# Designing a minibinder for a plant phosphatase domain

This site asks a binder to cover exposed aromatic side chains while accommodating the positively charged arginines and lysines nearby. The target is a tyrosine-specific protein phosphatase domain-containing protein from flowering plants (Mesangiospermae). All structures and binding outcomes here are computational estimates, and none has been measured.

Target sequence: MLLGKNTDGSFPIWSLIMFSPYLYFVQGFSVLRRLKSREDPYTEVVNGLFVGGWPSSPEKMPPGSPAVVDCTCEFPRVFSNSRNGYLCVPTWDTRSPDPGAIESAVRWACRKRTQNIPIFVHCAYGHGRSVAVMCALLVALGVVDDWKNAEKLIRDKRPYIRLNALHRKALEEWSKNRLSPPKTGSNSRH

Starting binder, 65 residues: SEYERALREARREYREEHEDERASLEEDLREAEEAGDEDEANLVRFGIRMLDIMYRISNEFYYGR

The binder's first helix runs past target residues K169, L166, R162 and R33. Its second covers the target's Y22, F25, F29 and W92–R95 loop. Mutated residues always belong to the binder, and their contact partners to the target. Each round starts from the best design so far.

Round 1. E13R+E21M+S58Y replaces salt bridges to R168 and R33 and a hydrogen bond to Y22. The combination is expected to hurt badly. No reliable pose emerges, perhaps because several polar anchors disappear together.

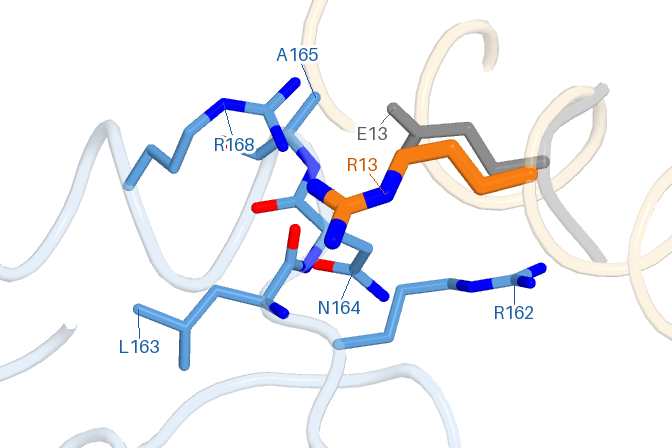
E13R overlaid near target N164, A165 and R168, with the old side chain gray, the new one orange and target residues blue. Here and below, any dashes link polar atoms that lie close in one sampled model; the text goes by what most predictions agree on, which may be fewer bonds.

Round 2. D20E+M54H lengthens an acid paired with R162 and replaces a methionine lying against F25, V26 and F29. This is expected to help, and both mutations are kept. E20 retains the salt bridge, while H54 touches F25 and F29. Glutamate's reach may suit R162, but the contacts do not clearly explain the gain.

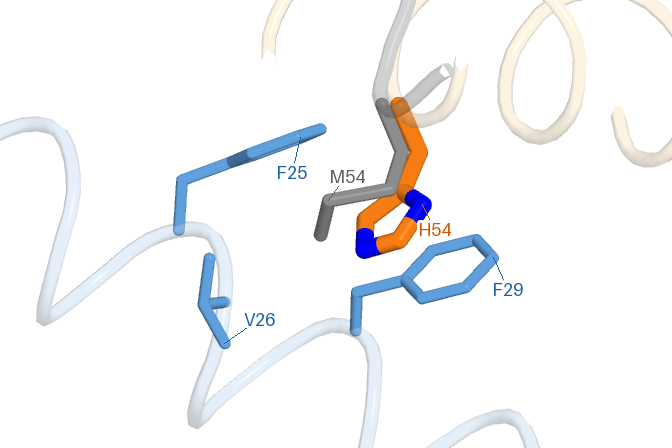
M54H beside target F25, V26 and F29.

Round 3. A6V+E13Q+I53L+F61L alters A6 against A165 and K169, E13 paired with R168, I53 grazing F25, and F61 against F19, Y22 and W92. Together they are expected to help, and all carry forward. V6 adds L166 and L53 settles onto F25, while Q13 gives up R168 and L61 loses F19. Elsewhere in the binder, D28 pairs with K36, L51 meets F29 and A10 leaves N164. Better hydrophobic packing may outweigh the losses.

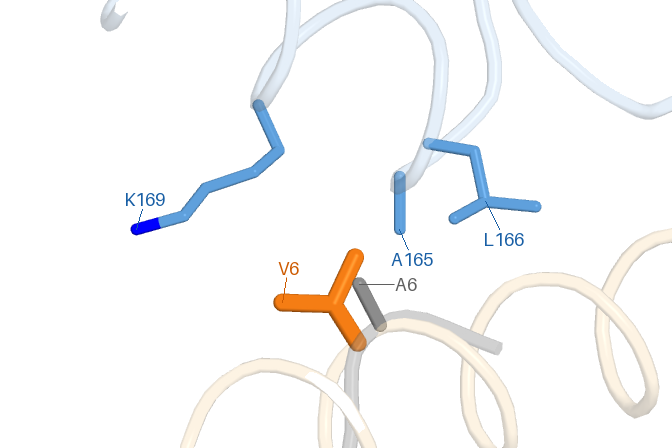
A6V beside target A165, L166 and K169.

Round 4. E17M+H54M+L61F+Y63F changes the partners of R162, F25/F29, Y22/W92 and T94, respectively. The set is expected to hurt severely. The binder repositions, with M17 on Y22 and W92, F63 on M18 and F19, and F61 lacking a stable partner. Losing a salt bridge and the T94 hydrogen bonds may permit the shift.

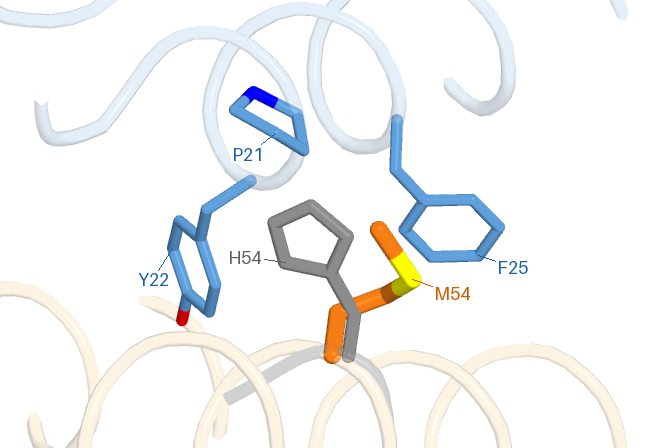
H54M in an overlay with target P21, Y22 and F25.

Round 5. E17V+H54L puts aliphatic side chains in place of an acid paired with R162 and a ring touching F25 and F29. Binding is expected to be badly hurt. In an altered pose, V17 meets W92 and L54 meets Y22 and F25. The charge at binder position 17 may help set the orientation.

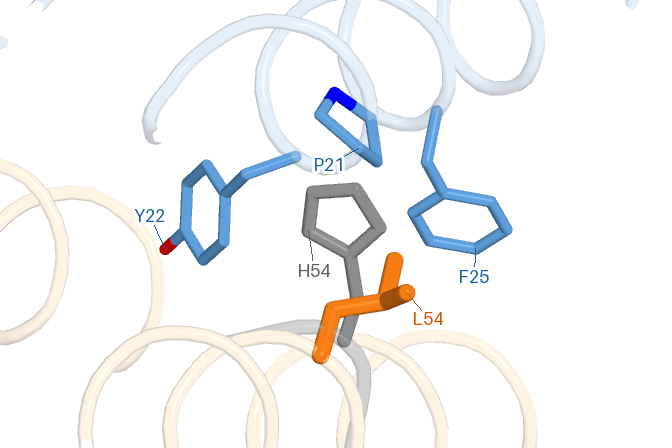
H54L in an overlay with target P21, Y22 and F25.

Round 6. A10E+E17M+E21H+L51R introduces charges at nonpolar contacts with L166 and F29 and replaces acids facing R162 and R33. This is expected to hurt greatly. The binder cannot be placed confidently, plausibly because it now mismatches both the greasy and the basic patches.

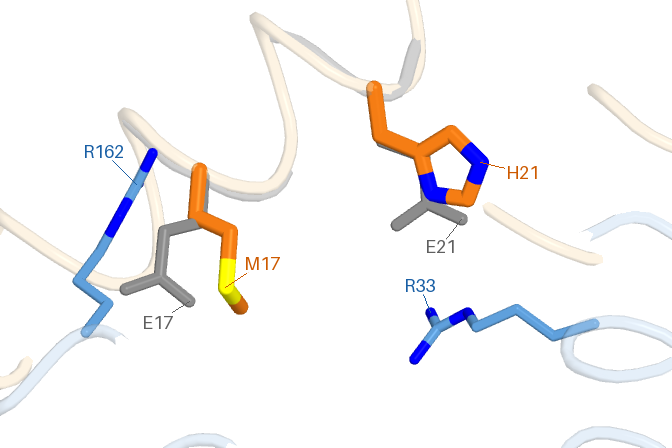
E17M+E21H overlaid near target R162 and R33.

Round 7. V6R+E9S+H54M+L61Y changes two residues touching A165, plus the partners of F25/F29 and Y22/W92. These mutations are expected to hurt substantially, and leave no dependable pose. Arginine may fit poorly in valine's place beside the target's positive K169, though its effect is not isolated.

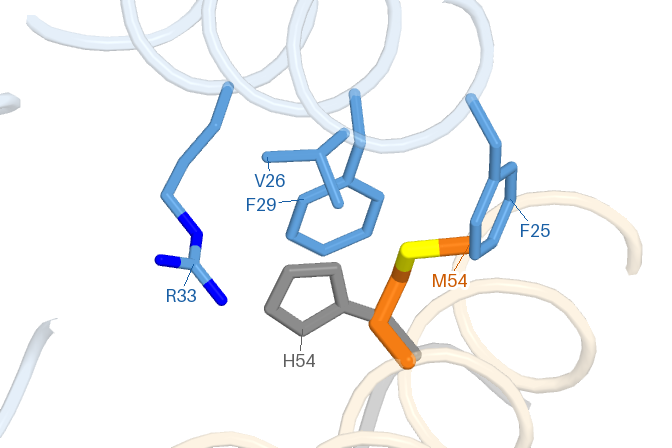
H54M overlaid near target F25, V26, F29 and R33.

Round 8. E2L+E21L+H54D removes acids paired with K169 and R33 and places one at the F25/F29 contact. It is expected to hurt a great deal. No convincing pose forms, probably because negative charge moves from basic partners to a nonpolar surface.

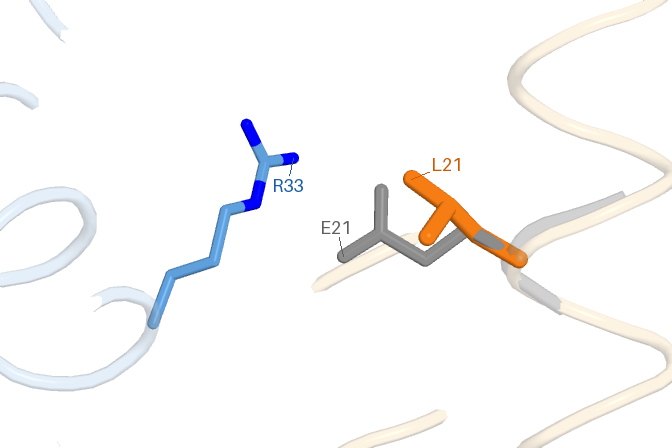
E21L overlaid near target R33.

Round 9. E9K+E17A+E20V reverses a charge beside A165 and replaces both acids paired with R162. The changes are expected to hurt sharply. The binder docks differently, with A17 on Y22 and W92, V20 on W92 and D93, and K9 without lasting contact. This suggests that pairing with R162 holds the first helix in place.

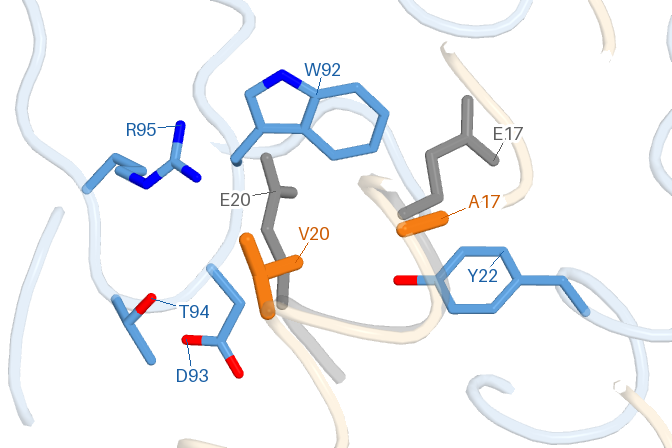
E17A+E20V in an overlay with target Y22, W92 and D93.

Round 10. E2W+Y14N+H54K alters the K169 salt bridge and contacts with T94 and F25/F29. Collectively, these are expected to hurt badly. The binder's placement becomes uncertain, possibly reflecting lost contacts and the cost of burying lysine near the target's R33.

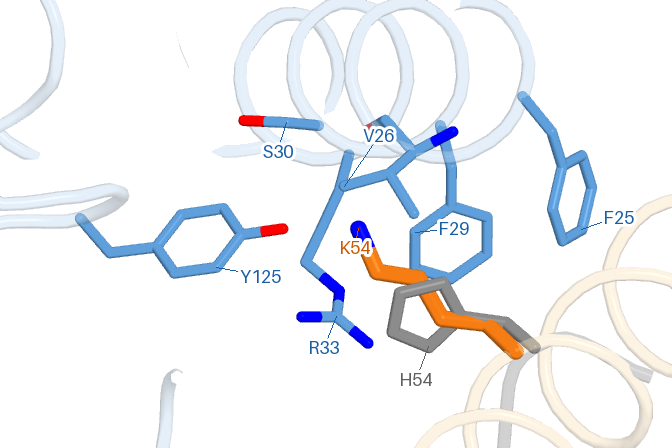
H54K overlaid near target F25, F29 and R33.

Round 11. Y14R+L25Q+L53I changes residues resting on T94, brushing K36 and touching F25. The trio is expected to hurt severely. The replacements keep those contacts, but binder D28 loses its K36 salt bridge and binder Y62 leaves T94. These indirect losses may explain only part of the drop.

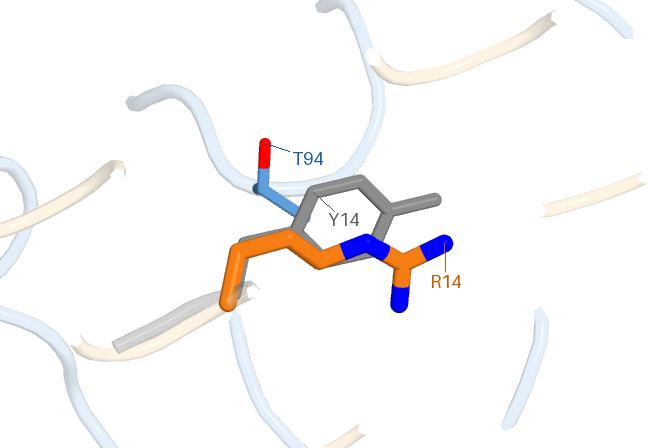
Y14R beside target T94.

Round 12. Y3R+E21A+L53R+L61Y replaces the partners of R95/L166, R33, F25 and Y22/W92, respectively. This is expected to hurt greatly. No trustworthy pose is found, and adding arginines while removing an acid probably suits this basic site poorly.

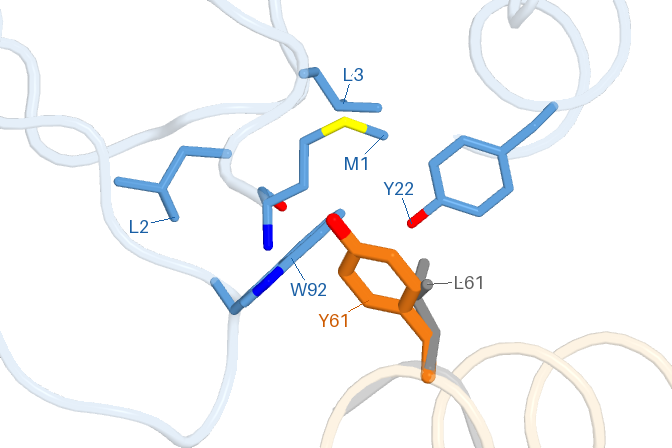
L61Y overlaid near target Y22 and W92.

Round 13. L7E+H54M+R65Q changes a leucine on L166, the histidine on F25 and F29, and a terminal arginine without a regular partner. The set is expected to help and becomes the best design so far. E7 forms a salt bridge with R95, and M54 regains V26. Binder M50, S58 and Y63 gain contacts with F25, Y22 and R95, respectively. Better charge matching and fuller packing may both contribute. H54M also appeared in rounds 4 and 7, so those losses may stem from its companions.

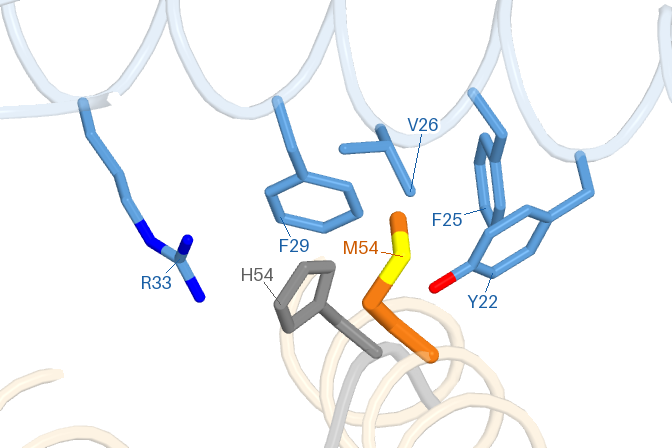
H54M beside target F25, V26 and F29.

Round 14. E7M+E21Y+Y63A replaces acids paired with R95 and R33 and a tyrosine hydrogen-bonded to T94. Binding is expected to be hurt severely. The pose changes, putting Y21 on V26 and leaving M7 and A63 without consistent contacts. The lost polar interactions likely helped align the helices.

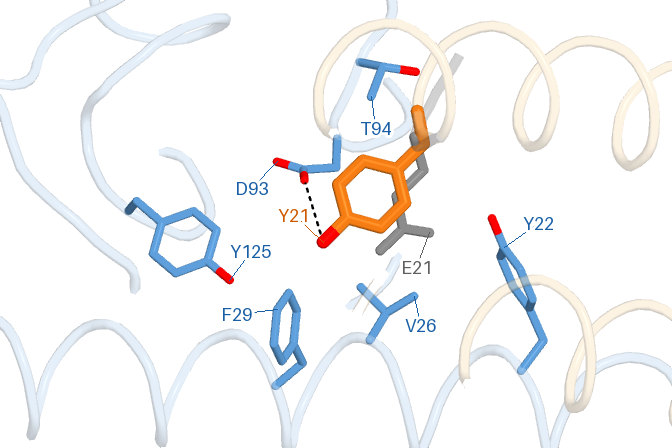
E21Y in an overlay with target Y22, V26 and F29.

Round 15. E2K+I57E reverses the charge facing K169 and puts an acid where isoleucine rests on Y22. The pair is expected to hurt, though less than the earlier setbacks. K2 sits close to K169 and E57 only skims Y22, suggesting repulsion and poorer packing.

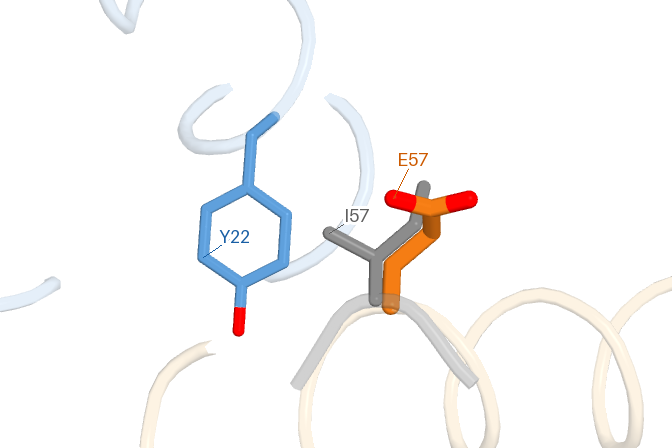
I57E beside target Y22.

Round 16. E7L+D28L+G47K+Y62D replaces acids paired with R95 and K36, a glycine grazing F29, and a tyrosine lying along W92–R95. This is expected to hurt badly. No clear pose remains, plausibly because both salt bridges and the ring covering the loop are gone.

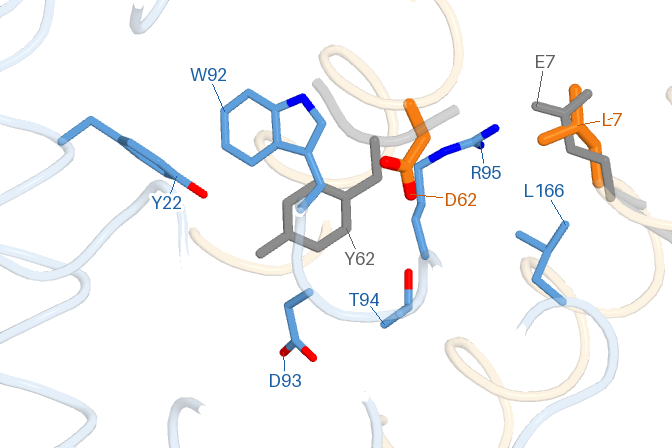
Y62D+E7L overlaid near target W92, D93, T94, R95 and L166.

The best design overall comes from round 13 and is predicted to bind far better than the start. It carries A6V+L7E+E13Q+D20E+I53L+F61L+R65Q, with position 54 back at methionine.

Final sequence: SEYERVEREARRQYREEHEEERASLEEDLREAEEAGDEDEANLVRFGIRMLDLMYRISNELYYGQ

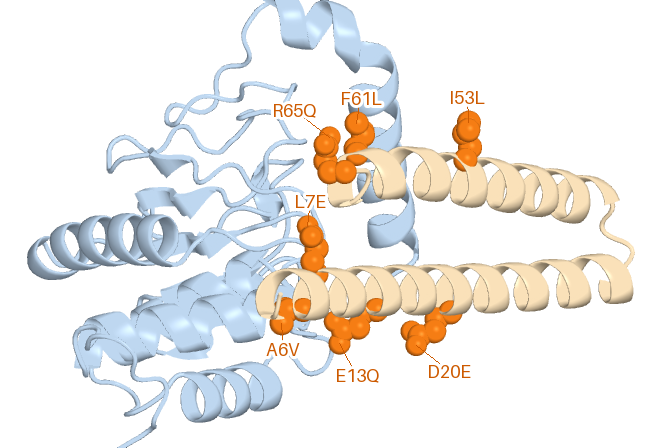
The final complex, with the target pale blue, the binder pale orange and side chains that differ from the start as orange spheres.

On the binder's first helix, the predictions favor acids facing the target's basic residues: E2 with K169, E7 with R95, E17 and E20 with R162, E21 with R33, and D28 with K36. Every variant replacing E17 or E21 fares far worse. Compact nonpolar residues at binder positions 6 and 10 suit target L166.

On the second helix, they favor hydrophobic M50, L51, L53 and M54 over the target's F25/F29 patch, with I57 and L61 against Y22. Histidine is also tolerated at 54. Binder tyrosines 3, 14, 62 and 63 supply packing or hydrogen bonds along the target's W92–R95 loop.

The predictions argue against trading the paired acids for hydrophobic residues, placing charges on the aromatic patch, facing basic residues with positive charge, or removing those tyrosines. Because every round combines mutations, these patterns are better supported than any single substitution.